# Nanobody substitutions against Unc-45 myosin chaperone A

The target is rodent Unc-45 myosin chaperone A.

Target sequence: MTASSAEQLRKEGNELFKCGDYEGALTAYTQALDLGATPQDRAVLHRNRAACHLKLEEYEKAETEASKAVLTLETGVPSPTSV

Starting nanobody, numbered sequentially along the chain: QVQLVESGGGLVQAGGSLRLSCAASGRTDSTKAMGWFRQAPGKEREIVGAINLDDGKTYYADSVRGRVTISRDYAQNTVYLQMNSLKPEDTAVYYCAAGPRSGWFLIRREKMYDYWGQGTQVTVSS

Predicted starting complex, target first:
């Protein structure tokens, strides 16, 4: 596995999302979470995964990911935009 | 503009080897990745492997892992695909592609490539 920062993998996922490759974006976001993304980044990654699942019409999975993003924020972890 | 010309395709017996070349010309200074894709009749085009031109790291699809190697020649702006232990299932048109992005997951994805060659036929007989 190539060593990459969670931030770099999130950016790669964003590029894939912009071009409509939602499954590729999911893979990159998942790897970013697996690399031990910072608490600030986990909420963003869950939100991004929810967006991918919405585009793939996987609504239950999208709801689950959105809930994880909210839970991360409720535990006192700053949102990515508020730090 | 970037032009890509594949060569080296042909007929080979199962178990044999073949080396494909992809010569790049034109404005190649913004190219950050090159990839090899293949399309068998009636199937979708799939990645075979790719190289990040910034750091030289390579990715190979599971279906070819251990049997192919990508290398490059800076002096000739050429990327090679060495294929060994060929199987009839490797029969396809092979395409070279080039794109402006070199991320680890990006180089695997067809949509990240802006320039494509016309393809070269590889046929592996049993």
């Amino acid at each position: 596995m190539t060593a990459s920062s969670a931030e770099q993998l999130r950016k790669e996922g964003n590029e894939l999302f912009k071009c409509g490759d939602y499954e590729g974006a999911l893979t990159a976001y998942t790897q970013a979470l697996d690399l031990g993304a910072t608490p600030q980044d986990r909420a963003v990654l869950h939100r991004n995964r929810a967006a991918c699942h919405l585009k793939l019409e996987e609504y239950e999975k999208a709801e689950t990911e959105a809930s994880k993003a909210v839970l991360t924020l409720e535990t006192g972890v700053p949102s990515p935009t508020s730090v | 503009q970037v032009q890509l010309v594949e060569s080296g395709g042909g007929l080979v017996q199962a178990g044999g080897s073949l080396r494909l070349s992809c010569a790049a010309s034109g404005r190649t200074d913004s190219t950050k990745a090159m990839g090899w894709f293949r399309q068998a009749p009636g199937k979708e085009r799939e990645i075979v492997g790719a190289i990040n031109l910034d750091d030289g790291k390579t990715y190979y699809a599971d279906s070819v892992r251990g049997r192919v190697t990508i290398s490059r020649d800076y002096a000739q702006n050429t990327v090679y695909l060495q294929m060994n232990s060929l199987k009839p299932e490797d029969t396809a048109v092979y395409y070279c592609a080039a794109g402006p992005r070199s991320g680890w997951f990006l180089i695997r994805r067809e949509k990240m490539y802006d320039y494509w060659g016309q393809g070269t036929q590889v046929t592996v007989s049993s």

All structures and outcomes here are computed, not measured, with each change in binding reflecting how a structure prediction model rates that variant's interface.

## Round 1: R101S

R101, in the binder's CDR3, forms a salt bridge with target E15. With serine there, the design performs about the same in silico, and the starting sequence remains the template, the best design so far.

S101 only grazes target E15. Elsewhere, binder R109 gains contact with target G24, and binder M112 loses target C19. The salt bridge appears dispensable in this template.

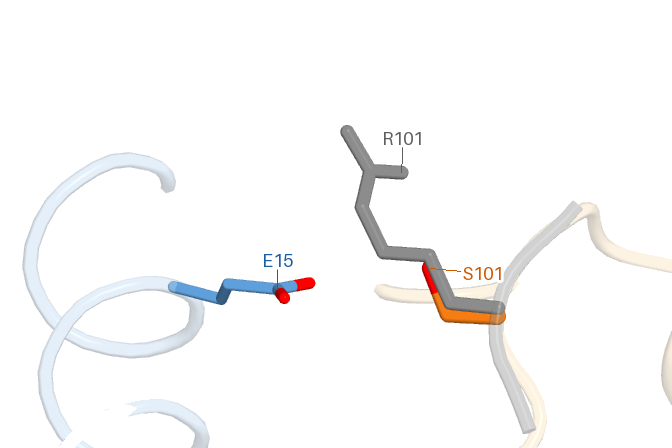
R101S beside target E15, with the old side chain in gray, the new one in orange and target residues in blue. The close-ups each come from a single predicted structure, whose polar contacts are dashed; the description keeps to bonds found in a majority of the models.

## Round 2: R109Y

Binder R109, also in CDR3, rests against target L16 and pairs its charge with target D21. The tyrosine variant is less likely to bind, by the model, and is dropped.

The model cannot place this variant reliably, so its contacts are unknown. A rigid, bulky ring may fit poorly beside the target loop that carries D21.

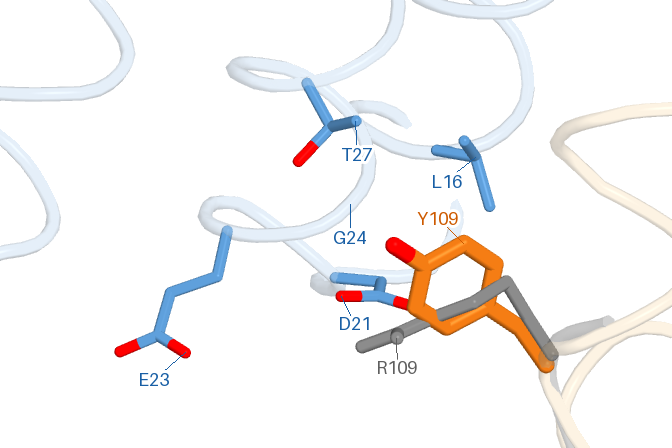
R109Y laid onto the template's pose, with target L16, D21, E23, G24 and T27.

## Round 3: K57N

K57, in the binder's CDR2, only brushes target T2. Asparagine outperforms it in silico, so K57N enters the template.

N57 makes no lasting target contact. The gains appear in CDR3, where W104 now meets target L9 and L106 forms a backbone hydrogen bond to target E12. The effect may be indirect, since contacts at position 57 do not explain it.

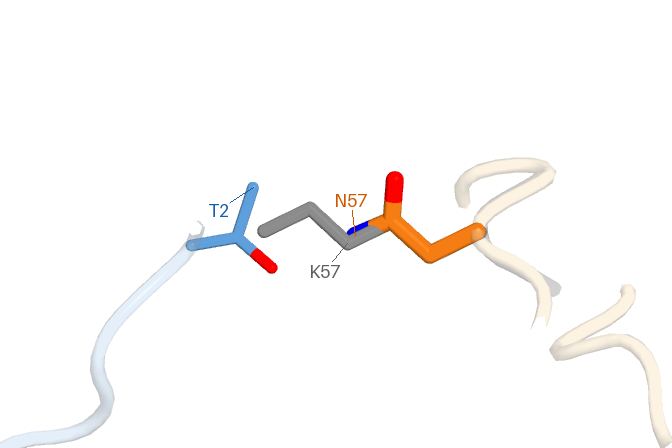
K57N with target T2.

## Round 4: R109S

In the new template, binder R109 lies against target L16 and G24 and keeps its salt bridge to target D21. The serine variant is superior by the score, and R109S is carried forward.

S109 hydrogen-bonds to target D21, while binder W104 loses its contact with target L9. Taken with the tyrosine result, this suggests that the site suits a small polar group, which can engage the aspartate without crowding its loop.

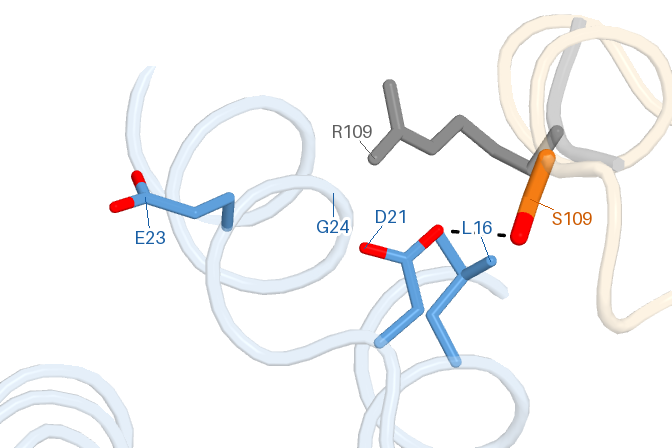
R109S with target L16, D21, E23 and G24.

## Round 5: N57Q

Binder N57 has at most a glancing contact with target T2. Lengthening it to glutamine leaves the design about as likely to bind, by the model, so N57 stays.

Q57 finds no stable partner on the target, which probably explains why the extra reach adds nothing.

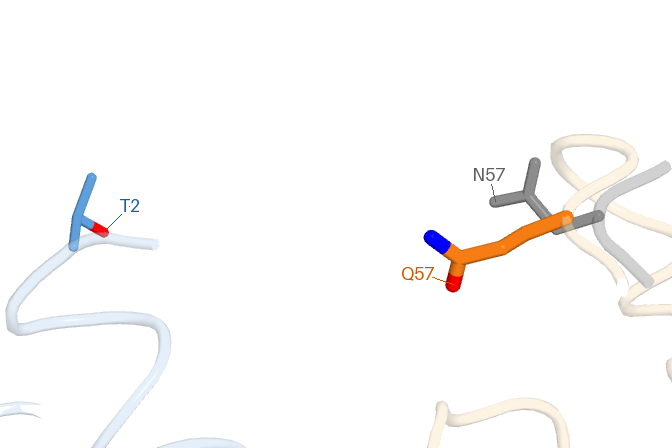
N57Q with target T2.

## Round 6: L106I

L106, in CDR3, sits against the target's helical E12 and L16 and makes a backbone hydrogen bond to that glutamate. Isoleucine is comparable by the score, and the template keeps leucine.

I106 preserves both interactions with target E12 and trades target L16 for E15. A hydrophobic side chain of the same size seems to serve despite its different branching.

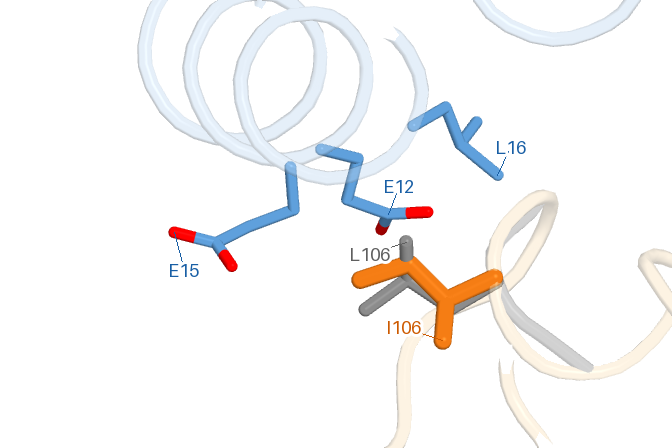
L106I with target E12, E15 and L16.

## Round 7: F105M

F105, in CDR3, nestles among the target's helical L9, T27, A28 and Q31, with a backbone hydrogen bond to target E12. Methionine roughly matches it in silico and is not adopted.

M105 keeps the hydrogen bond and lies against target E12, T27 and A28. A flexible nonpolar chain can apparently stand in for the aromatic ring.

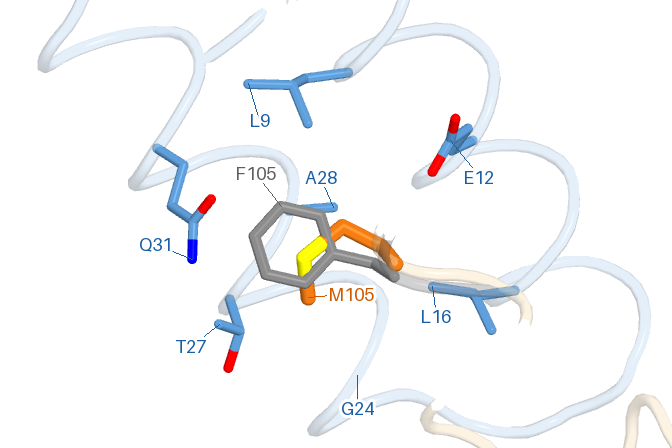
F105M with target residues including L9, E12, T27, A28 and Q31.

## Round 8: K111F

K111, in CDR3, runs along target C19, G20 and D21 and hydrogen-bonds to the backbone of that glycine. With phenylalanine, the design is far less likely to bind, by the model, and K111 is retained.

No dependable binding arrangement emerges. A phenyl ring cannot donate lysine's hydrogen bond, and it also removes a positive charge near the acidic target D21. Either loss could contribute.

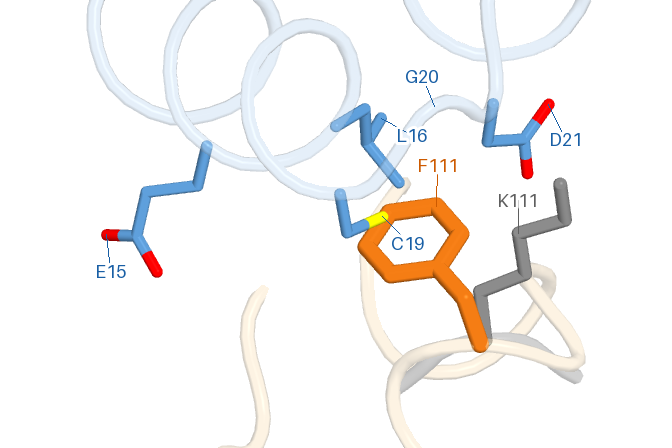
K111F laid onto the template's pose, with target E15, L16, C19, G20 and D21.

## Round 9: G103I

G103, in CDR3, makes only faint contact with target E12. The isoleucine substitution underperforms by a wide margin in silico, leaving the template unchanged.

The variant's position on the target is uncertain. A branched side chain may crowd the approach to the target helix or restrict a loop shape that glycine allows.

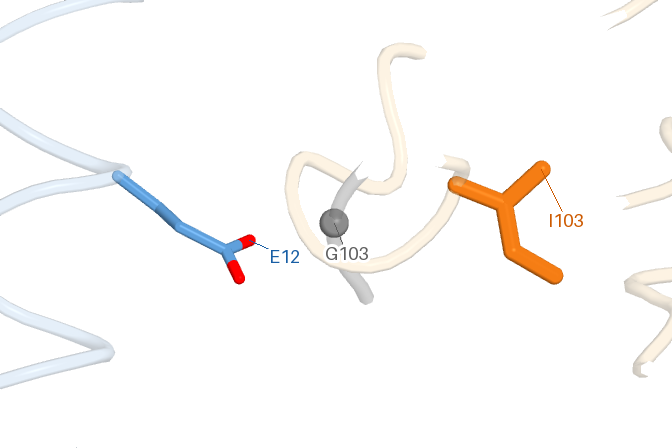
G103I laid onto the template's pose, with target E12.

## Round 10: G103D

The same binder glycine, just within reach of target E12, becomes aspartate. This variant is inferior by the score, so glycine stays.

D103 hydrogen-bonds to target Q8, and binder M112 gains contact with target E15. However, D103 also presses against target E12, bringing like charges together. Repulsion, or the loss of glycine's flexibility, plausibly outweighs the added contacts.

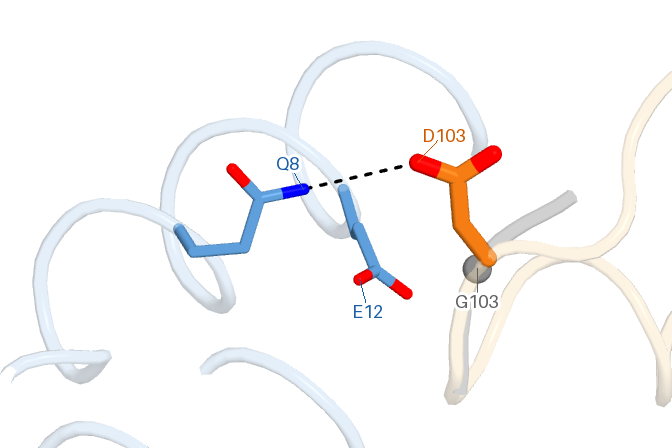
G103D with target Q8 and E12.

## Round 11: L106Q

Binder L106 covers target E12 and L16 and holds the glutamate through a backbone hydrogen bond. By the model, glutamine makes binding much less likely, and the substitution is discarded.

Q106 still touches both residues and hydrogen-bonds to target E15, against which binder R101 now also packs. The backbone bond to target E12 is gone. A polar amide is probably a poor replacement for leucine beside the hydrophobic target L16.

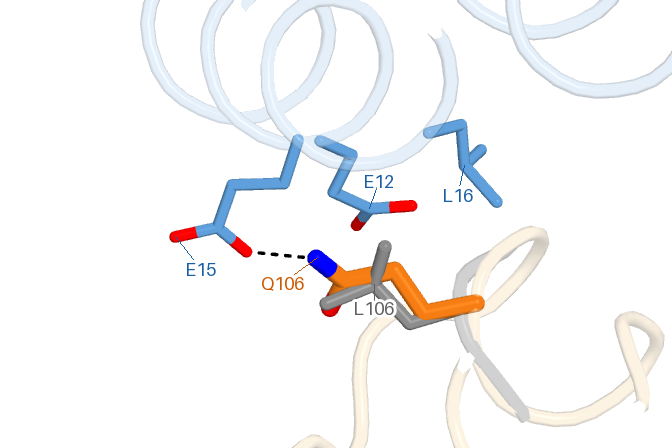
L106Q with target E12, E15 and L16.

## Round 12: L106K

Lysine now replaces binder L106 at its contact with target E12 and L16. The result is far inferior by the score, and leucine again remains.

The model settles on no trustworthy placement. Although the nearby target glutamates might seem to invite a positive charge, the isoleucine, glutamine and lysine results together suggest that this position needs a nonpolar side chain.

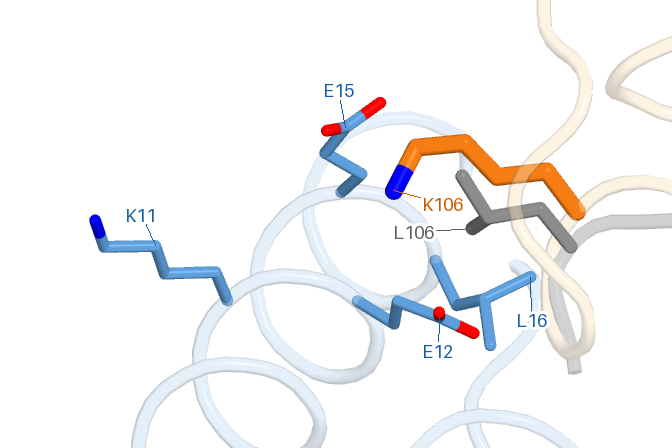
L106K laid onto the template's pose, with target K11, E12, E15 and L16.

## Round 13: N57T

Binder N57, which scarcely reaches target T2, becomes threonine. Performance in silico is essentially unchanged, and the template keeps asparagine.

T57 has no persistent target contact. Since asparagine, glutamine and threonine behave alike, the earlier gain may owe more to removing lysine than to its particular replacement.

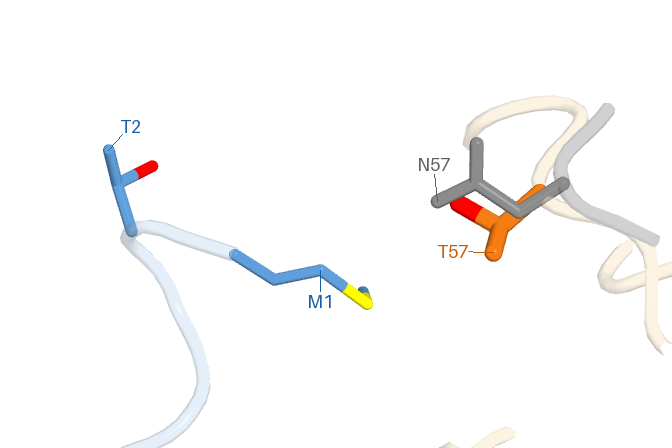
N57T with target M1 and T2.

## Round 14: W104E

W104, in CDR3, leans on target M1 and makes a backbone hydrogen bond to target E12. The glutamate variant is more likely to bind, by the model, and W104E joins the template.

E104 keeps the backbone bond and adds a hydrogen bond to target S4, while binder M112 gains contact with target E15. A polar partner may suit the target's N-terminal loop better than a large ring does.

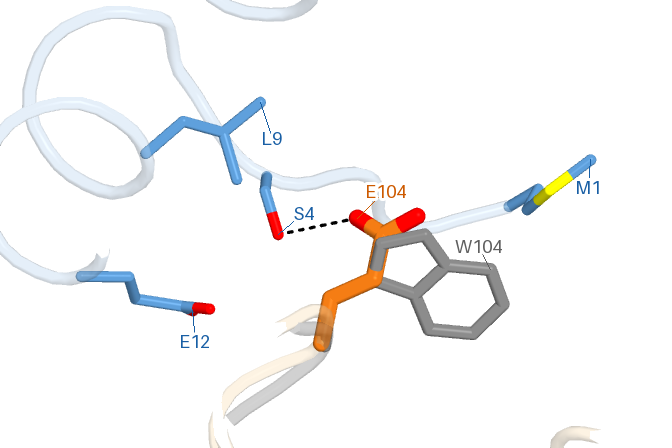
W104E with target M1, S4, L9 and E12.

## Round 15: R101K

Binder R101 still forms its salt bridge with target E15. Lysine at this position underperforms heavily in silico, so arginine is kept.

The variant cannot be placed with confidence, even though its charge is preserved. Lysine's shorter reach is an incomplete explanation, because serine is tolerated in round 1. The template has changed since then and may depend more on arginine, but the contacts do not settle this.

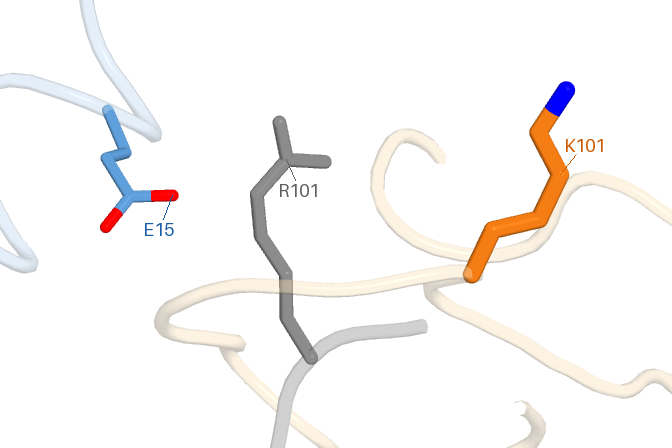
R101K laid onto the template's pose, with target E15.

## Round 16: F105I

Binder F105 occupies the patch formed by target L9, T27, A28 and Q31 and retains its backbone bond to target E12. By the score, isoleucine is greatly inferior, and the template stands.

The binder shifts, leaving I105 without a consistent target contact. Binder R101 and M112 both lose their hold on target E15. Given that methionine is tolerated in an earlier template, the likely problem is shape: isoleucine branches next to the backbone and reaches less far.

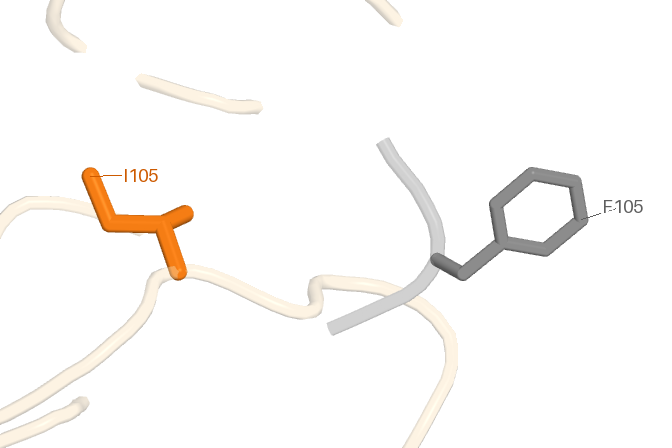
F105I with the old binder laid onto the new pose and no target residue close enough to be drawn.

## The resulting design: K57N+W104E+R109S

The best design overall carries K57N+W104E+R109S. It far outperforms the starting nanobody in silico, and its interface is predicted with moderate confidence.

Final sequence: QVQLVESGGGLVQAGGSLRLSCAASGRTDSTKAMGWFRQAPGKEREIVGAINLDDGNTYYADSVRGRVTISRDYAQNTVYLQMNSLKPEDTAVYYCAAGPRSGEFLIRSEKMYDYWGQGTQVTVSS

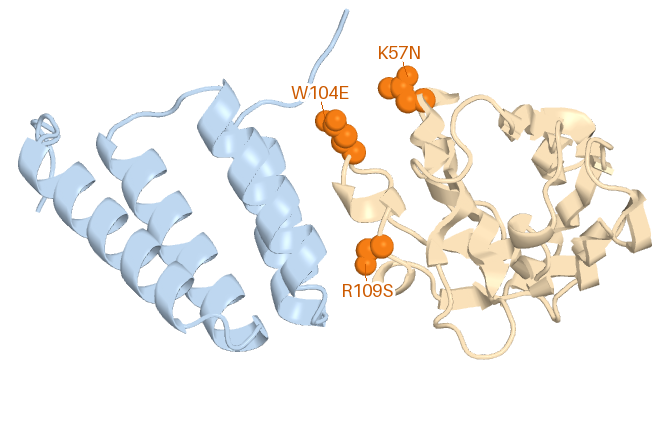
The whole final complex, with the target in pale blue, the binder in pale orange and the K57N+W104E+R109S side chains as orange spheres.

## What the predictions favor

The predictions favor an interface carried by CDR3, with a hydrophobic center against the target's helices. Binder F105 covers target L9, T27, A28 and Q31, while binder L106 and M112 both meet target E15 and L16. Binder positions 104 to 106 make backbone hydrogen bonds to target E12. Methionine is tolerated at 105 and isoleucine at 106, whereas M112 is untested.

Around that center, the model prefers specific polar partners: glutamate at binder 104 for target S4, serine at 109 for target D21, and lysine at 111 for the backbone of target G20. Arginine at binder 101 pairs with target E15, though serine does about as well in the starting design. Glycine is favored at binder 103, and a neutral polar residue at 57.

On the binder, the predictions argue against glutamine or lysine at 106, isoleucine at 105, isoleucine or aspartate at 103, and the aromatic rings tried at 109 and 111. They also disfavor lysine at 101, where keeping the charge is not enough to preserve predicted binding.